Mutational analysis of a nanobody designed against a nucleoside 2-deoxyribosyltransferase

The surface that the nanobody covers on this Burkholderiaceae nucleoside 2-deoxyribosyltransferase is formed by helices and their neighbouring loops. A tryptophan, a proline and a leucine supply much of its nonpolar character, and around them lie serines, threonines, a histidine and a few charged side chains. Every structure and every effect on binding described here comes from computation, and none has been measured.

The target sequence is: MKLYLAGPMTGLSKLNLRAFHEEAARLRAMGYEIANPVEFNVDRNAGWQACMRVDIPELVKCDGVRMLGDWESSPDATLERHIAMKLGMKVEYARQMMV

The starting nanobody is: QVQLVESGGGPVEAGGSLRLSCAASGRTDSNIILAWFRQAPGKEREFLSVLMQFIDETSIADSVKGRFTMSRDPAKITVYLQMNGLKPEDTAVYYCAAGDFSRGGSFRSPESYDDWGQGTQVTVSS

Residues are numbered sequentially along each chain, without an antibody numbering scheme. In the starting model, CDR2 of the nanobody meets one helix, with M52 against target T78, I55 against target H82, and E57 hydrogen bonded to that histidine. In CDR3, F101 rests on target W48, P75 and L79, and S102 also meets W48. Nanobody F107 lies along target S73, S74 and P75 and makes a backbone-to-backbone hydrogen bond with S73, while R108 contacts S73 and forms a salt bridge with target D70. All mutations are in the nanobody. Each mutant is built on and compared with the incumbent, the best design up to that point, which is initially the starting sequence.

The first mutant combines F101S with F107R and is predicted to diminish binding. It cannot be placed on the target with confidence, so only the original contacts can guide interpretation. Both phenylalanines cover target P75, and exchanging them for a small hydroxyl and a flexible cation probably leaves this nonpolar patch poorly matched.

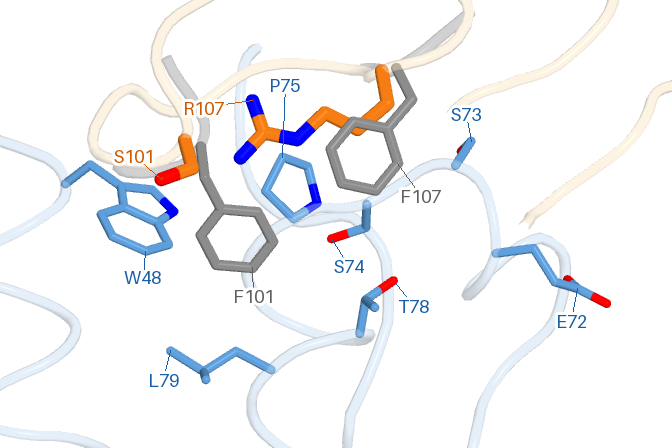
F101S and F107R, laid onto the earlier design's pose near target W48, S73, P75 and L79, with old side chains in gray, new ones in orange and target residues in blue. The close-ups each come from a single predicted structure, whose polar contacts are dashed; the description keeps to bonds found in a majority of the models.

I55F, F101Y and S106Q together are disfavored by the calculation, which finds no dependable binding mode. The mutations enlarge the residues facing target H82, the W48 patch and, more loosely, S73. Crowding is plausible, but it cannot be assigned to any one site.

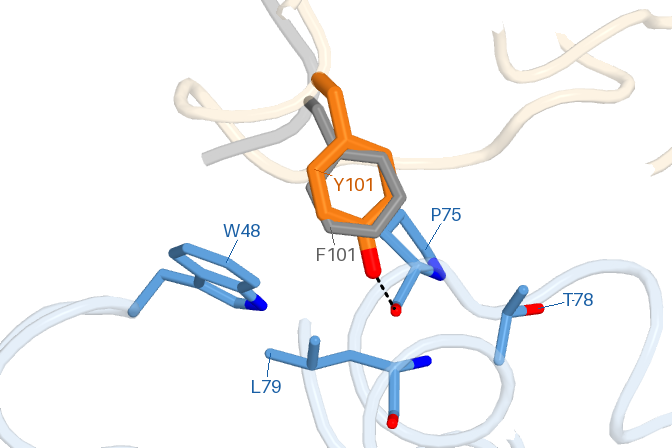
F101Y beside target W48, P75, T78 and L79.

With E57R and F107N, the modelled interaction gets weaker and the placement becomes uncertain. The first mutation reverses the charge of the hydrogen-bond partner of target H82, close to target R81. The second removes the ring covering S73 to P75, a surface that a short amide would be expected to cover less well.

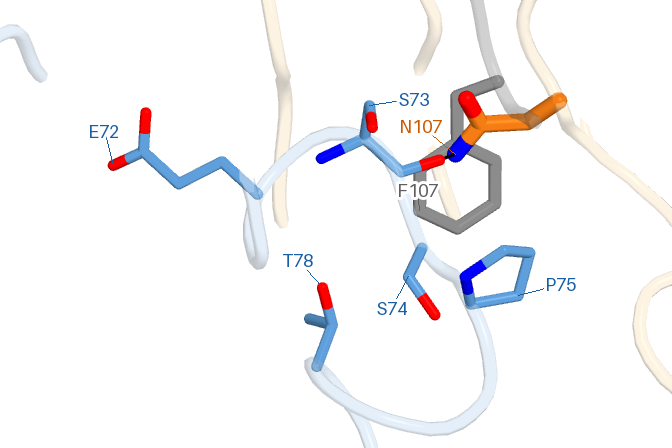
F107N beside target S73, S74, P75 and T78.

S102Y alone is predicted to diminish binding. The serine sits against target W48, and although tyrosine could in principle stack on an indole, no reliable complex emerges. A bulky, rigid ring may not fit at this angle of approach.

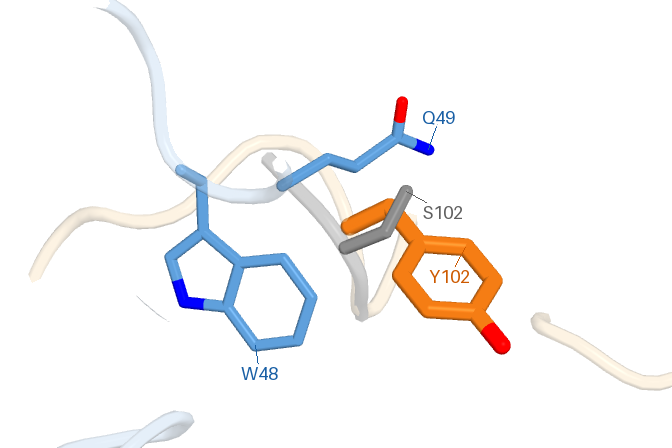
S102Y beside target W48 and Q49.

The single mutation F101W also weakens the modelled interaction and leaves the geometry unresolved. Tryptophan retains the aromatic character of the phenylalanine that contacts target W48, P75 and L79, so its greater size or different shape is the likelier problem.

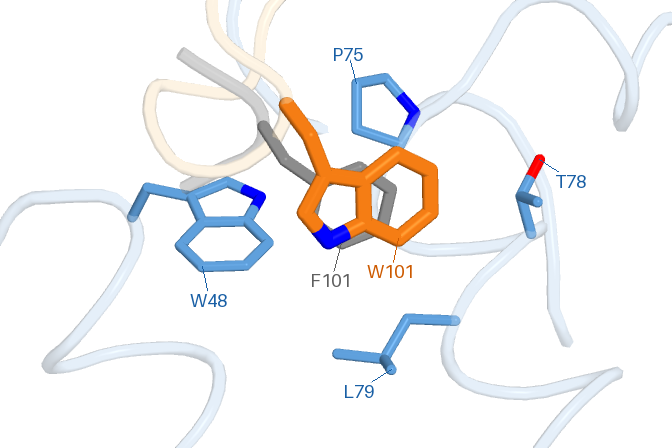
F101W beside target W48, P75, T78 and L79.

Pairing E57G with G104D is disfavored, and the nanobody has no well-defined position. Glycine at 57 cannot make the side-chain hydrogen bond to target H82. At 104, where glycine only grazes target T10, W48 and P75, aspartate brings a charge toward largely nonpolar neighbours. Either could account for the result.

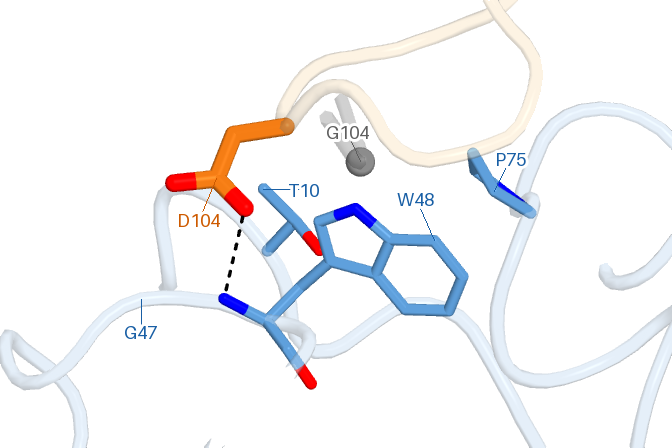
G104D beside target T10, G47, W48 and P75.

For I55V, S59G and G105E, predicted binding declines, again without a trustworthy model. Valine shortens the side chain on target H82, and glycine removes a serine that brushes target E72. Glutamate adds bulk and charge near target T10 and S73 to P75, where it may lack a partner to offset the loss of surrounding water.

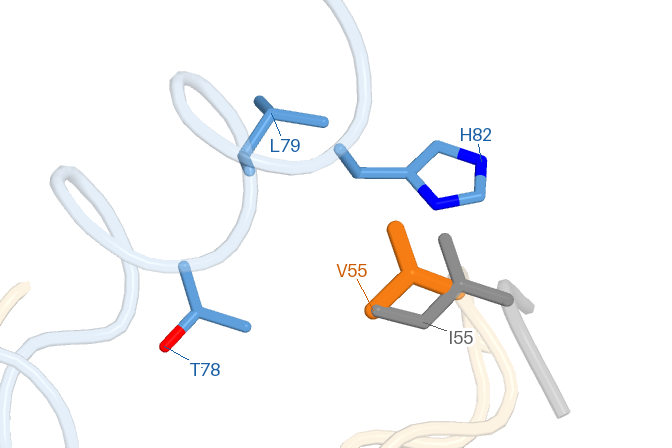
I55V beside target T78, L79 and H82.

G104L with G105S leaves predicted binding essentially unchanged. Where the glycines made only glancing contact, L104 now rests on target P75 and S105 on target T10. This part of CDR3 can apparently hold uncharged side chains, but the added contact brings no net advantage, and the incumbent is retained.

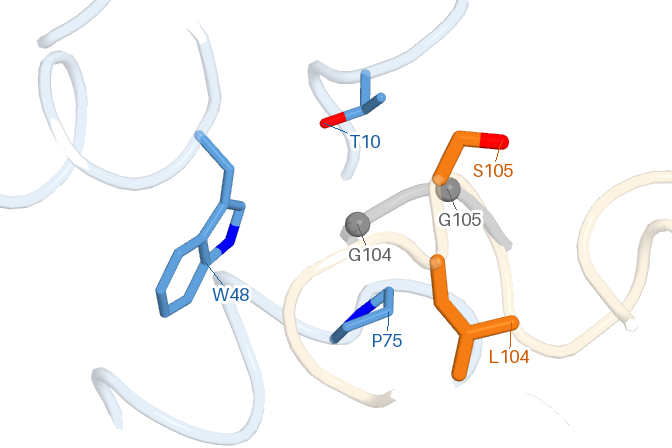
G104L and G105S beside target T10, W48 and P75.

The calculation disfavors F107Y combined with R108L. No convincing complex is available to inspect, but leucine cannot preserve the salt bridge to target D70, and tyrosine adds a hydroxyl to the ring lying along S73 to P75. Loss of the charge pair is a natural explanation, although the tyrosine is not tested separately.

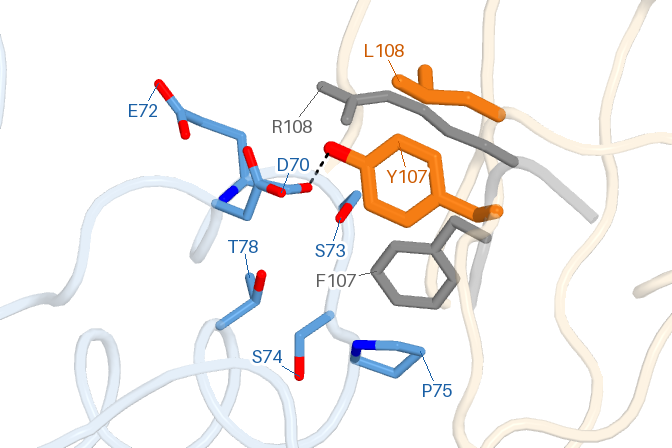
F107Y and R108L beside target D70, S73, S74 and P75.

E57Y and R103V make the modelled interaction weaker and its arrangement doubtful. R103 has only a marginal contact with target W48, whereas E57 hydrogen bonds to H82. Arginine, glycine and tyrosine at 57 have now all appeared in disfavored mutants, which suggests a role for the carboxylate, though each came with another mutation.

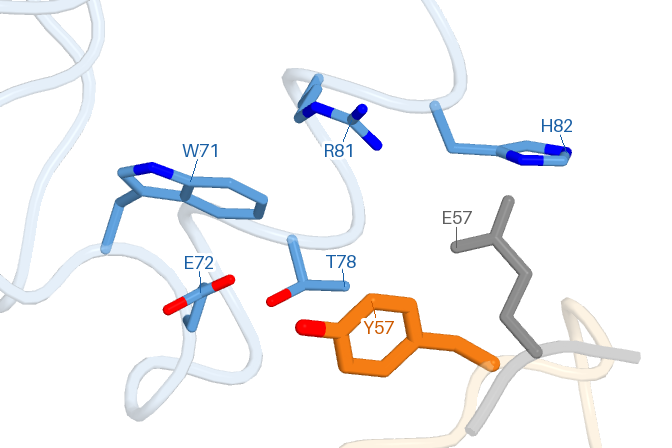
E57Y beside target E72, T78, R81 and H82.

F101L has no appreciable effect on predicted binding and is not carried forward. Leucine keeps the contacts with target W48 and P75 but no longer reaches L79, and elsewhere the hydrogen bond from nanobody E57 to H82 disappears. An aromatic ring therefore seems dispensable at 101, and that particular hydrogen bond may also be expendable.

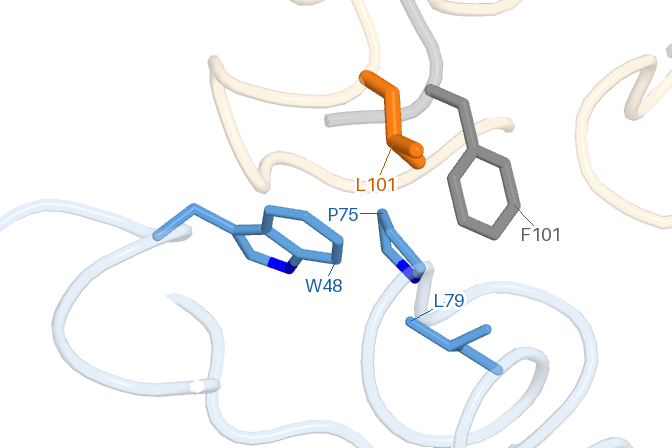
F101L beside target W48, P75 and L79.

The combination of F54L and F101I is predicted to boost binding, and this mutant becomes the incumbent. Position 54 in CDR2 has no persistent target contact before or after, and I101 keeps only P75 among the partners of the phenylalanine. The contacts thus do not explain the gain. A β-branched side chain at 101 or a smaller one at 54 might help the loops settle, but the two contributions cannot be separated.

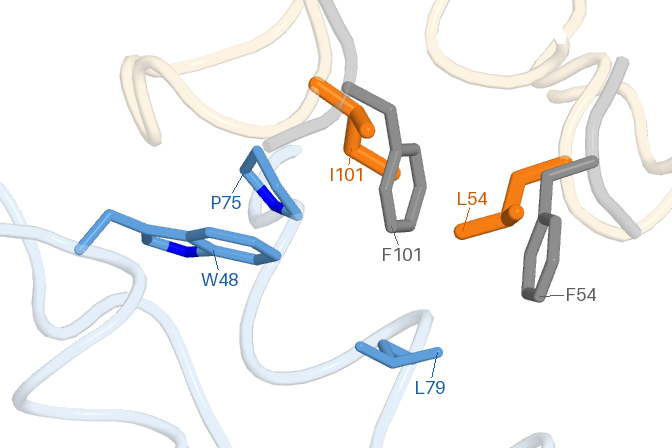
F54L and F101I, shown with target W48, P75 and L79.

On this background, S59L, S102D and S106F are strongly disfavored, with no credible placement. Large hydrophobic groups replace serines that lightly touch target E72 and S73, and a carboxylate replaces the serine now lying against target W48 and Q49. Steric interference and an unsatisfied charge are both possible causes.

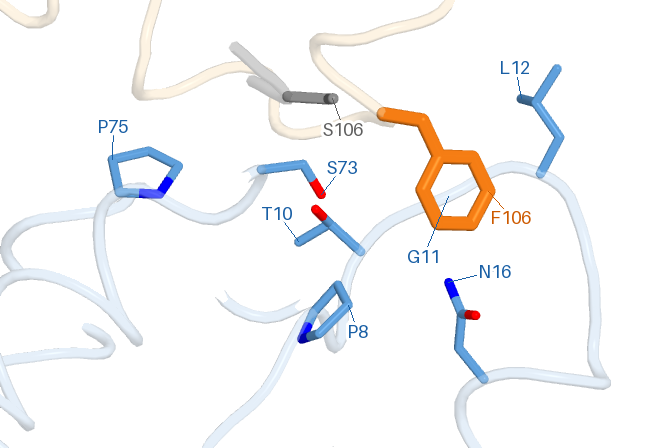
S106F beside target P8, T10, L12, N16, S73 and P75.

With M52L, S59D and G104K, the modelled interaction gets much weaker and the complex is poorly defined. Leucine introduces a branch at the contact with target T78, aspartate places a like charge near target E72, and lysine enters the space bordered by target T10, W48, P75 and D76. As leucine at 104 was tolerated in an earlier pair, while both charged replacements occur in disfavored mutants, charge may matter more than size there.

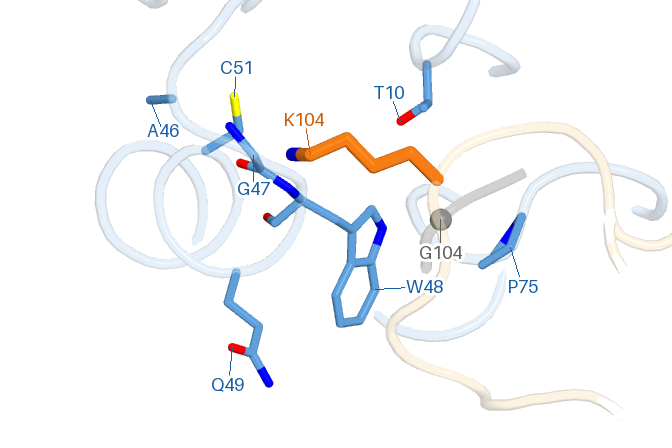
G104K, laid onto the earlier design's pose near target T10, G47, W48 and P75.

G105L by itself is favored by the calculation and joins F54L and F101I in the incumbent. The glycine skims target T10 and P75, and the leucine touches these and S73 just as lightly. Such faint contacts do little to explain the improvement. Leucine may shelter the edge of the interface or restrict a flexible loop, either of which would be compatible with the different results for mutants bearing serine or glutamate here.

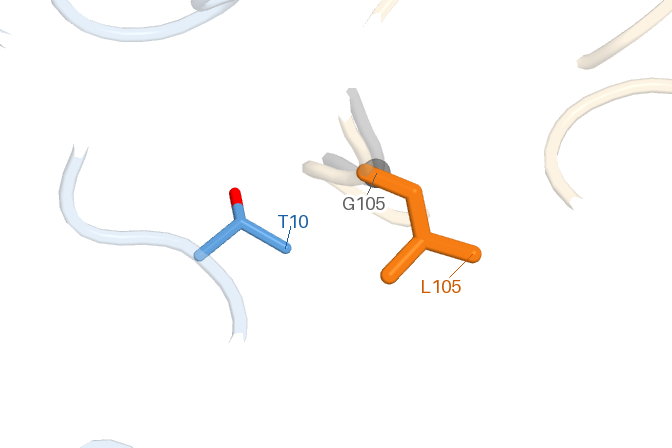
G105L beside target T10.

M52I, Q53G and S102K together strengthen the modelled interaction, and all three pass into the incumbent. I52 keeps the contact with target T78, position 53 remains without a lasting contact, and K102 lies against target W48 and Q49 as the serine did. Nanobody F107 additionally reaches T78, suggesting a small adjustment of fit. The flexible lysine chain could follow the indole more easily than tyrosine while leaving its charge in solvent, but no single mutation can be credited.

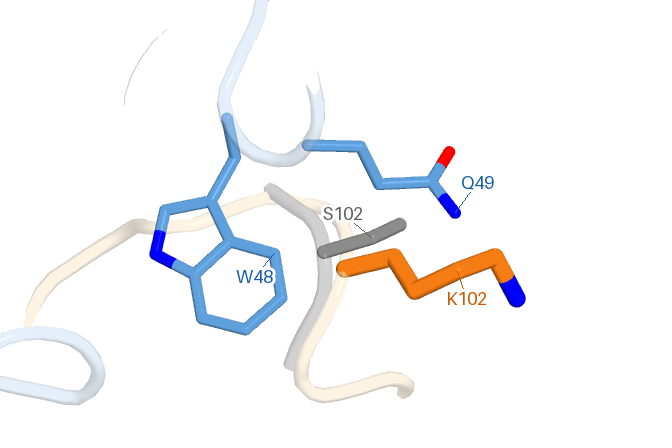
S102K beside target W48 and Q49.

I55T with K102L is predicted to diminish binding, so the incumbent stands. T55 still contacts target H82, while L102 trades the side-chain contacts with W48 and Q49 for a backbone hydrogen bond to Q49. Nanobody L54 and I101 both gain contact with target L79. These additions evidently fail to compensate, perhaps because W48 is less well covered or because threonine offers H82 less nonpolar surface.

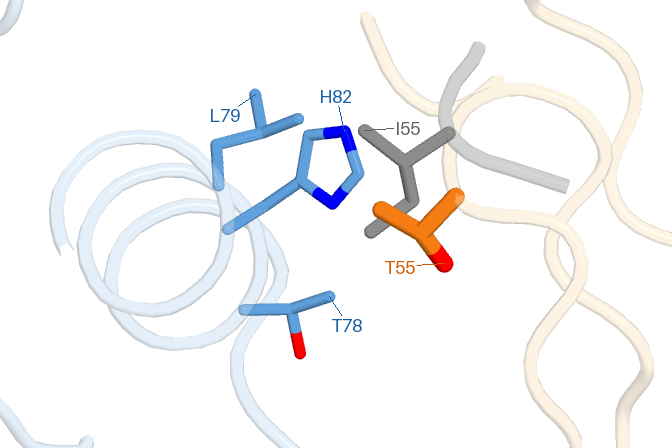
I55T beside target T78, L79 and H82.

The best design overall carries M52I, Q53G, F54L, F101I, S102K and G105L. It is predicted to bind far better than the starting nanobody, with moderate confidence in the modelled interface.

Its sequence is: QVQLVESGGGPVEAGGSLRLSCAASGRTDSNIILAWFRQAPGKEREFLSVLIGLIDETSIADSVKGRFTMSRDPAKITVYLQMNGLKPEDTAVYYCAAGDIKRGLSFRSPESYDDWGQGTQVTVSS

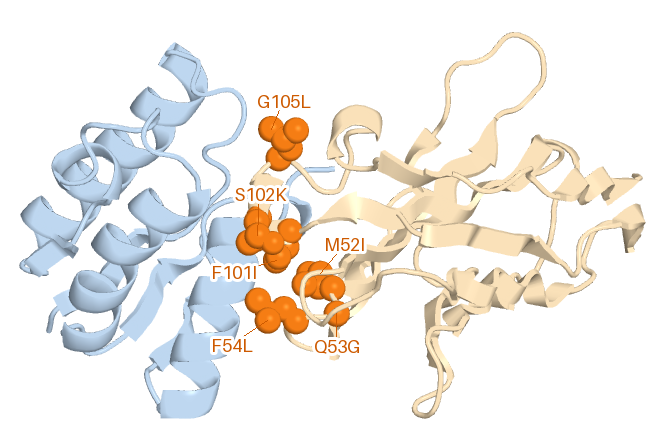
The whole final complex, with the target in pale blue, the nanobody in pale orange and side chains that differ from the start as orange spheres.

On this target, the predictions favor a binder that covers W48, P75 and T78 with well-fitted nonpolar groups and engages the charged residues at the margins. In the final model, nanobody F107 spans target S73, S74, P75 and T78 and keeps its backbone hydrogen bond, R108 pairs with target D70, and E57 now forms a salt bridge with target R81. The phenylalanine and both charges appear worth preserving, although they were only altered in combinations. Target W48 is met by a medium-sized aliphatic residue at 101, which also covers P75, and by lysine at 102, which also covers Q49. Isoleucines at 52 and 55 serve target T78 and H82. Glycine at 104 hydrogen bonds to target T10 through its backbone, and leucine at 105 is the one favored mutation demonstrated in isolation.

The calculations argue most directly against tryptophan at 101 and tyrosine at 102. More tentatively, they discourage charge at 104, acidic residues at 102 or 105, shorter side chains at 55, and replacing the serines at 59 and 106. Additional contacts are not in themselves a guide to stronger predicted binding.